Designing an antibody Fv against a peptidase inhibitor I36 protein

A site made largely of loops poses a mixed chemical problem: its exposed backbone and polar groups need hydrogen-bond partners to replace water, while its nonpolar side chains need cover. The target here, a family I36 peptidase inhibitor from Streptomycetaceae, presented such a site. All structures and binding changes described were computational predictions, not experimental observations.

Target sequence: MRIASTARRSLLAGAGAAAALALTAAAPASSAPKESGPDDCYPGWVCFWPEANFGGQMEAYQNPQIHSCDSVPSGTVRSIVNRDDQDWTVSQSWICNGYSKKVASGEVNPDLGDSYGYWK

Starting Fv: VH: EVQLVQSGGDLVQPGGSLRLSCAVSGFTVSRYFMTWVRQAPGRGLEWVSLIGARIAIAYADSVKGRFTISRDNSKNTLYLQMNSLRVEDTAVYYCARYDEEDGTVTAIAYWGQGTLVTVSS VL: DIQMTQSPSALSASVGDRVTITCQASQDVRSYLNWYQQKPGKAPKLLIYDADKLQTGVPSRFSGGGSGTDFTFTISSLQPEDIATYYCHQIGLDPGTFGQGTKVELK

Co-folded model of the target and the binder:
Amino acid sequence: MRIASTARRSLLAGAGAAAALALTAAAPASSAPKESGPDDCYPGWVCFWPEANFGGQMEAYQNPQIHSCDSVPSGTVRSIVNRDDQDWTVSQSWICNGYSKKVASGEVNPDLGDSYGYWK
Amino acid sequence: EVQLVQSGGDLVQPGGSLRLSCAVSGFTVSRYFMTWVRQAPGRGLEWVSLIGARIAIAYADSVKGRFTISRDNSKNTLYLQMNSLRVEDTAVYYCARYDEEDGTVTAIAYWGQGTLVTVSS
Amino acid sequence: DIQMTQSPSALSASVGDRVTITCQASQDVRSYLNWYQQKPGKAPKLLIYDADKLQTGVPSRFSGGGSGTDFTFTISSLQPEDIATYYCHQIGLDPGTFGQGTKVELK
Repeated sequence: MRIASTARRSLLAGAGAAAALALTAAAPASSAPKESGPDDCYPGWVCFWPEANFGGQMEAYQNPQIHSCDSVPSGTVRSIVNRDDQDWTVSQSWICNGYSKKVASGEVNPDLGDSYGYWK
Repeated sequence: EVQLVQSGGDLVQPGGSLRLSCAVSGFTVSRYFMTWVRQAPGRGLEWVSLIGARIAIAYADSVKGRFTISRDNSKNTLYLQMNSLRVEDTAVYYCARYDEEDGTVTAIAYWGQGTLVTVSS
Repeated sequence: DIQMTQSPSALSASVGDRVTITCQASQDVRSYLNWYQQKPGKAPKLLIYDADKLQTGVPSRFSGGGSGTDFTFTISSLQPEDIATYYCHQIGLDPGTFGQGTKVELK
């Protein structure tokens, strides 16, 4: 059945995916509803909490692509969920040198052991 | 080739406003830490402001509340909006880009040509 | 907040001389210290980054060293084209800050 699929037409605008990449401009983090927990971090997202044990307001990036050093959302992270397929690194330094901790793809970390202000 | 081409410098009176522009080519302005550095006549280099690839923004205390760094990704251009200008803001203003290695910031390696801002009555 | 102090503020030297400039940070910046050359009317040019790494295209007579709070910049054999003002710049602590500069002149 080919007719119904044409009505959906969605996707072959694979250009949409390419257009998403113009995108390589950093998107702002998305703020989640209050009291979001680790299960509210969707596949393909990296989700940040300013307090341990997923406390405070969750901020999240959908499918982040840019590994240039920059601030974490809200300026601090203490717990993190990485549902992205890439590893990320949090750092205490604005240049993302030293004082860093790797956050592997799939990691759910309720307490980074310290607060971090930056990531790459 | 990487280029940073500046414009917008002028002579203005104290209390006035001015917007500096920095059109970049050879890279995407939103992929790097970008910075403004100024140099008063006969003086050394002074950091003014920076903007990160995603959300980081910072200002020197001497300009905080008066200057705003921004960028327009569709024009690949960095801006410095300067309000409430003072005589001590008189300087050559440089836009510049930090380099990085594996996401780690290393040094400011690319500089615009500089533009003079003179604040005088 | 962090202060970078260069010494000397100015110096005169002859072609062929070894020139040494020091930079002292008020706090530990580890190796994250860069050196710039600036000629009149021109933008600064990066020579050395990460304390001792030579930027691509920079002549090998330029070198840097040190870590923590004490850093040294050396021109092993001064050339006429090296007449300029030199700045250190730390990026180990936010915000990055510049030294006051060292003017190098011919005798």

Numbering is sequential along each chain. Binder residues carry the label VH or VL, and all others belong to the target. Initially, CDR-H2 lay against D70, while CDR-H3 and VL met the loop around W94. Each variant was compared with the baseline, the best design up to that point.

1. VH R54I in CDR-H2, with VL G92A in CDR-L3, was predicted to be deleterious. Isoleucine kept the arginine's contacts with Y61 and D70 but lost its packing against W119 and its hydrogen bonds to the backbone of I66, S68 and W119. VH G103 also lost its bond to C69, while VL A92 only grazed the target. The missing guanidinium group was a likely cause, though not an isolated one.

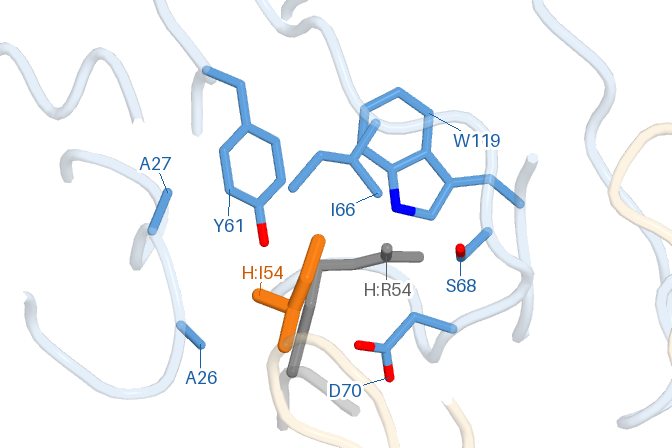
VH R54I near Y61, I66, S68, D70 and W119, with the old side chain gray, the new one orange and target residues blue. Dashes in these pictures mark polar contacts in a single prediction; some don't hold up in repeat predictions, and the text doesn't count them.

2. VH G52F in CDR-H2 and VL Y32F in CDR-L1 were together predicted to be severely damaging. The glycine had lain close to D70, and the tyrosine against I95 and N97. The variant could not be placed reliably, so crowding of D70 by the new ring remained a conjecture.

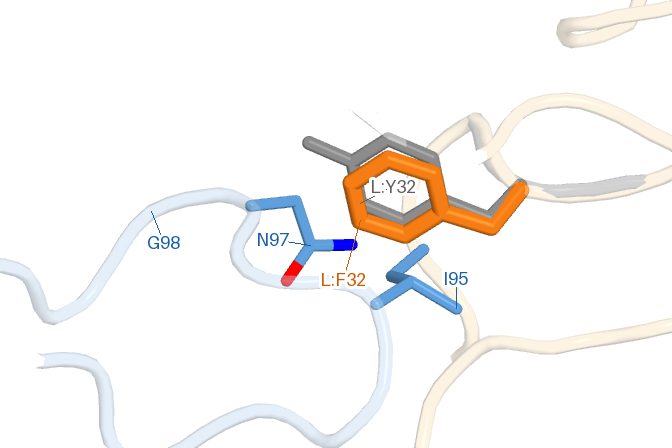
VL Y32F beside I95 and N97, with the variant overlaid on the earlier pose.

3. The predicted effect of VH R31N and G52S with VL L93D and D94I was positive, and this variant became the baseline. VH S52 added a hydrogen bond to D70, a natural partner for a small hydroxyl group. In CDR-L3, VL I94 replaced a charge against W94 with a nonpolar surface, while VL D93 made only glancing contacts. In CDR-H1, VH N31 gave up the arginine's packing with I66 and bond to S68. No single swap could be credited.

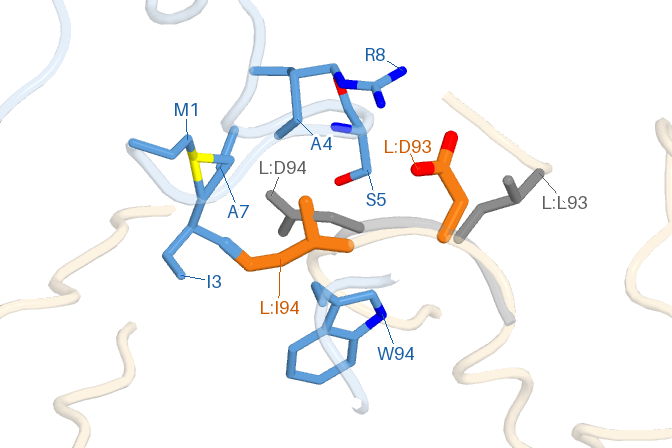
VL D94I and L93D near W94 and R8, with the old binder overlaid on the new pose.

4. VH A53V in CDR-H2 was predicted to destabilize the complex strongly. Valine pressed against I66 and S68, which alanine had only brushed. The binder shifted, separating VH R54 from I66 and VH I57 from A18. The branched side chain may have fitted poorly in this setting.

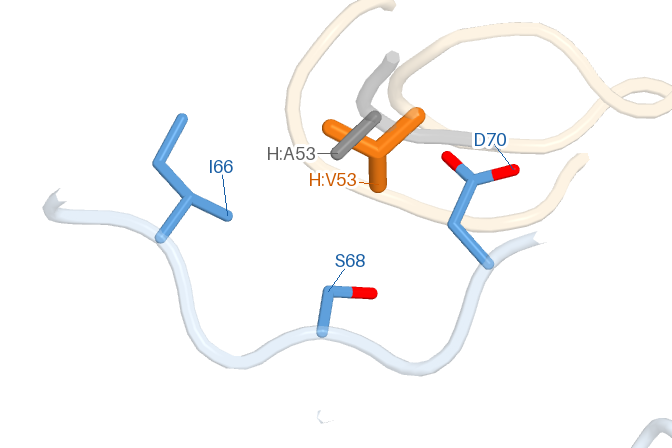
VH A53V beside I66, S68 and D70.

5. VH A56L, also in CDR-H2, was predicted to be beneficial and was carried forward. Leucine kept alanine's backbone hydrogen bond to D70 but added no steady packing, and VH I57 left A18 as the binder moved. The contacts did not explain the gain.

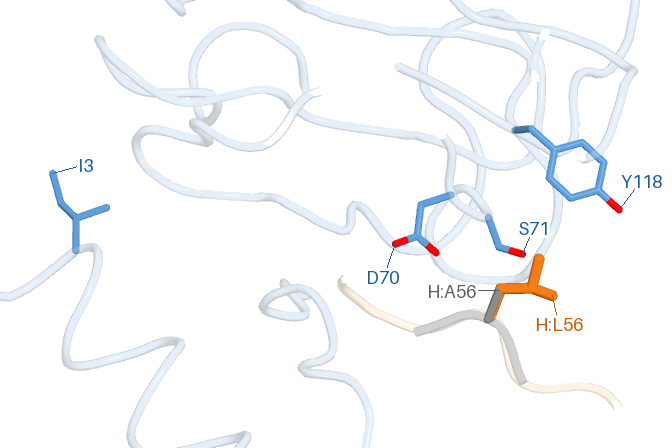
VH A56L near D70, S71 and Y118.

6. VH F33A in CDR-H1 with VH I55V in CDR-H2 was predicted to be neutral, leaving the baseline unchanged. Valine preserved isoleucine's contacts with D70 and S71, whereas alanine lost the ring's packing against C69 and W94. VL I91 also lost packing with W94, but VL R30 gained a hydrogen bond to Y99, which may have compensated.

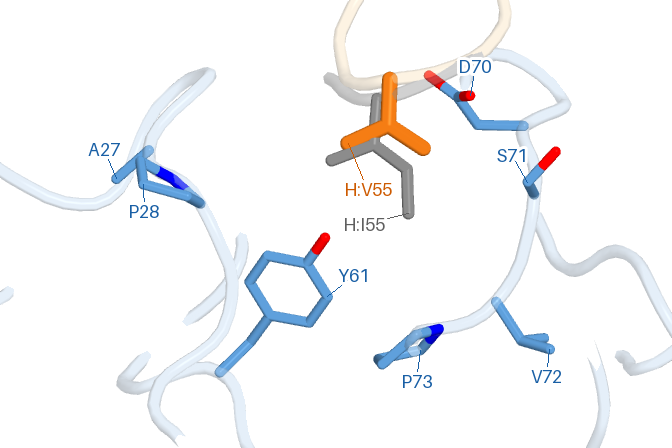
VH I55V near Y61, D70, S71 and P73.

7. VH L50Y in CDR-H2 and VH T106I in CDR-H3 were predicted to be advantageous, and both entered the baseline. Tyrosine took over leucine's contact with W94, offering the indole an aromatic partner, while neither residue at VH 106 touched the target consistently. VH R54 now bonded to the backbone of S68 and W119, and VH I55 reached Y61. This reseating may have outweighed the packing lost by VH F33, R54 and Y98 against C69, I66 and W94, respectively.

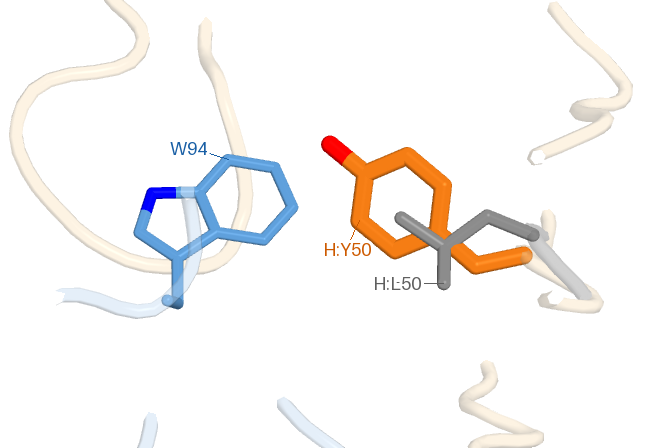
VH L50Y beside W94, with the old binder overlaid on the new pose.

8. VH R54G and L56I, both in CDR-H2, were predicted to be very harmful. Glycine retained only the backbone bond to D70, and neighboring VH I55 lost Y61 and P73. New packing of VH I56 against D70 and S71 apparently could not make up for the arginine.

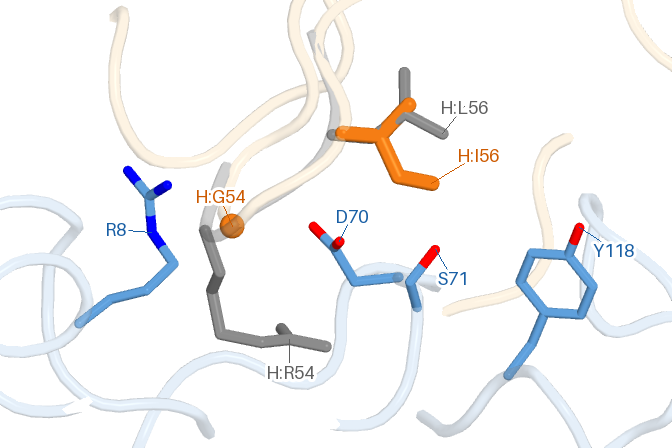
VH R54G and L56I near D70, S71 and Y118, with the old binder overlaid on the new pose.

9. VH A53V, tested on the updated baseline, was predicted to be tolerated but was not retained. Valine again lay against I66 and S68, and this time VH E100 gained a hydrogen bond to the C69 backbone. The contrast with variant 4 suggested that the cost of this swap depended on its surroundings.

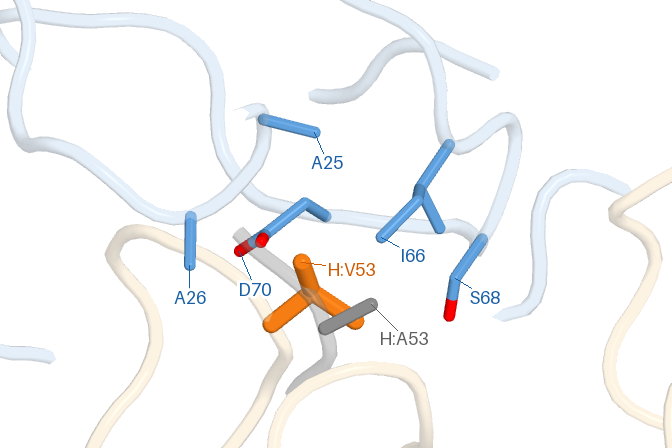
VH A53V near A26, I66, S68 and D70.

10. For VH Y50R, S52N and L56I with VL G92L, the predicted effect was strongly negative. VH R50 still met W94, VH N52 still bonded to D70, and VL L92 only skimmed the W94 loop. However, VH I56 exchanged leucine's backbone bond to D70 for contact with S71, and VH R54 lost its bonds to I66, S68 and D70 while gaining one to Y61. Disruption of the CDR-H2 network was a plausible cause.

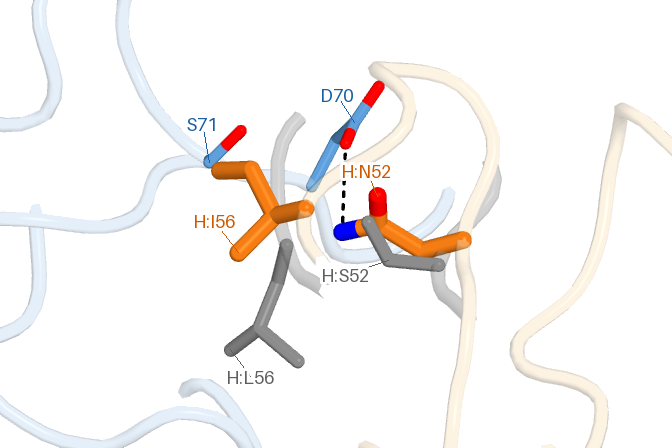
VH L56I and S52N beside D70 and S71, with the old binder overlaid on the new pose.

11. VH F33W with I55E was predicted to be highly deleterious. Tryptophan kept the contact with W94 and bonded to the C69 backbone, but VH Y50 lost W94. Glutamate abandoned all of isoleucine's contacts with Y61, D70, S71 and P73, and VH R54 lost its bonds to S68 and W119. A carboxylate probably suited this partly nonpolar patch poorly, especially beside acidic D70.

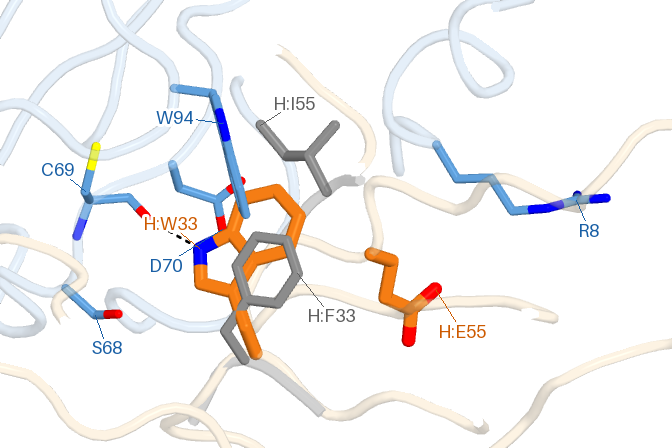
VH I55E and F33W near C69, D70 and W94, with the old binder overlaid on the new pose.

12. VH I55Y, combined with VH G103F in CDR-H3, was predicted to destabilize the complex greatly. Tyrosine kept isoleucine's contacts and added a bond to the A29 backbone. Phenylalanine met H67, S68 and K120 but lost glycine's main-chain hydrogen bond with C69. VH R54 gained a salt bridge to D70 and lost its bond to W119. The pattern suggested that the close approach to C69 needed glycine's small size.

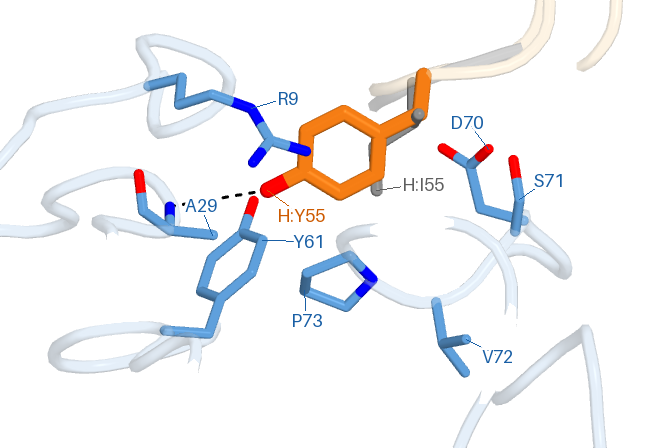
VH I55Y near A29, Y61, S71 and P73, with the old binder overlaid on the new pose.

13. VH R54S and Y59F in CDR-H2 were predicted to be damaging. Neither residue at VH 59 made lasting contact. Serine kept only the backbone bond to D70, and VH I55 lost Y61. Although polar, serine was presumably too short to reach the arginine's partners.

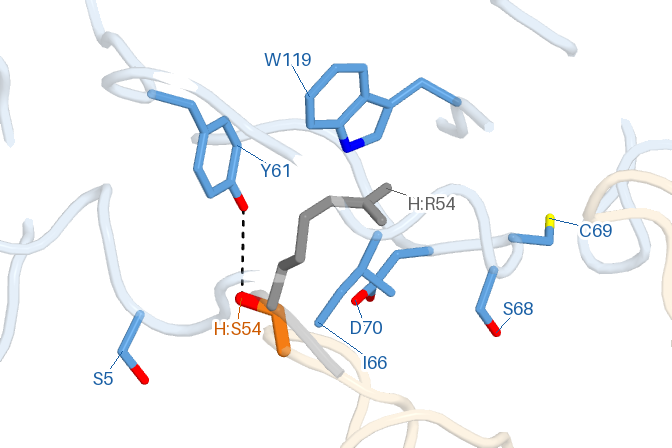
VH R54S near Y61, I66, S68, D70 and W119.

14. VH L56P in CDR-H2 with VH T104F in CDR-H3 was predicted to be severely harmful. No dependable structure emerged, so any explanation was tentative. Proline lacks the amide hydrogen that leucine may have offered D70. Phenylalanine lacks the hydroxyl with which threonine, lying against N97, had bonded to K120 and the C96 backbone.

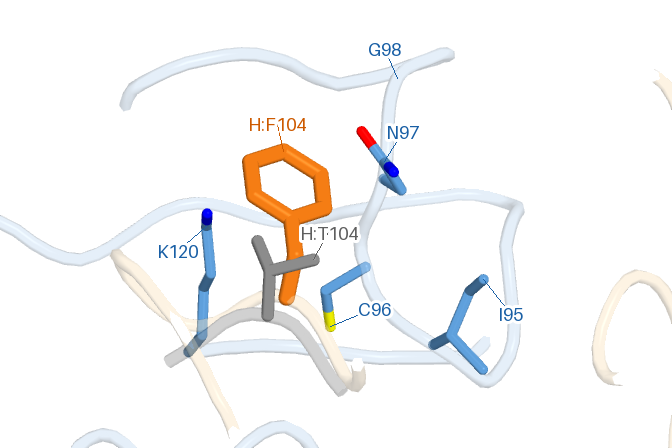
VH T104F near C96, N97 and K120, with the variant overlaid on the earlier pose.

The best design was variant 7, carrying VH R31N, L50Y, G52S, A56L and T106I with VL L93D and D94I. It was predicted to be far better than the start, and its interface was modelled with confidence.

Final Fv: VH: EVQLVQSGGDLVQPGGSLRLSCAVSGFTVSNYFMTWVRQAPGRGLEWVSYISARILIAYADSVKGRFTISRDNSKNTLYLQMNSLRVEDTAVYYCARYDEEDGTVIAIAYWGQGTLVTVSS VL: DIQMTQSPSALSASVGDRVTITCQASQDVRSYLNWYQQKPGKAPKLLIYDADKLQTGVPSRFSGGGSGTDFTFTISSLQPEDIATYYCHQIGDIPGTFGQGTKVELK

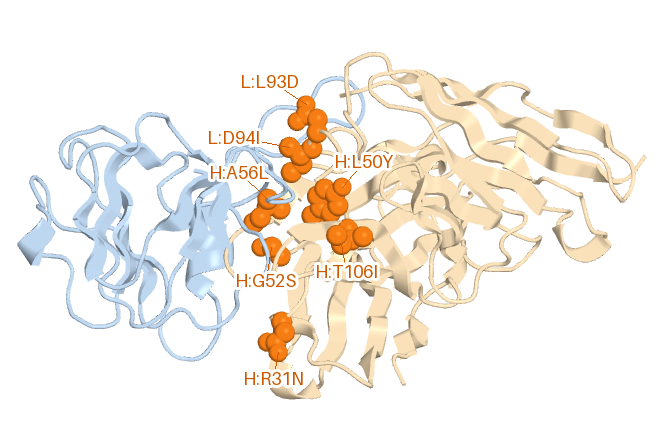
The final complex, with the target pale blue, the binder pale orange and side chains differing from the start shown as orange spheres.

Overall, the predictions favored a long hydrogen-bond donor, arginine, at VH 54, reaching the backbone of I66, S68 and W119. Around D70 they favored serine at VH 52, an aliphatic residue at VH 55 and leucine at VH 56, with the loop's backbone bonds intact. W94 was best covered by aromatic and aliphatic groups from VH F33 and Y50 and VL I91 and I94. In CDR-H3, the favored design kept VH G103 and V105 paired with the target's main chain and the VH T104 hydroxyl between C96 and K120, while VL R30 and Y32 engaged Y99 and N97. The predictions argued against shortening VH R54, placing acid at VH 55 or proline at VH 56, and adding bulky rings at VH 52, 103 or 104, although each of these was tested only alongside another swap.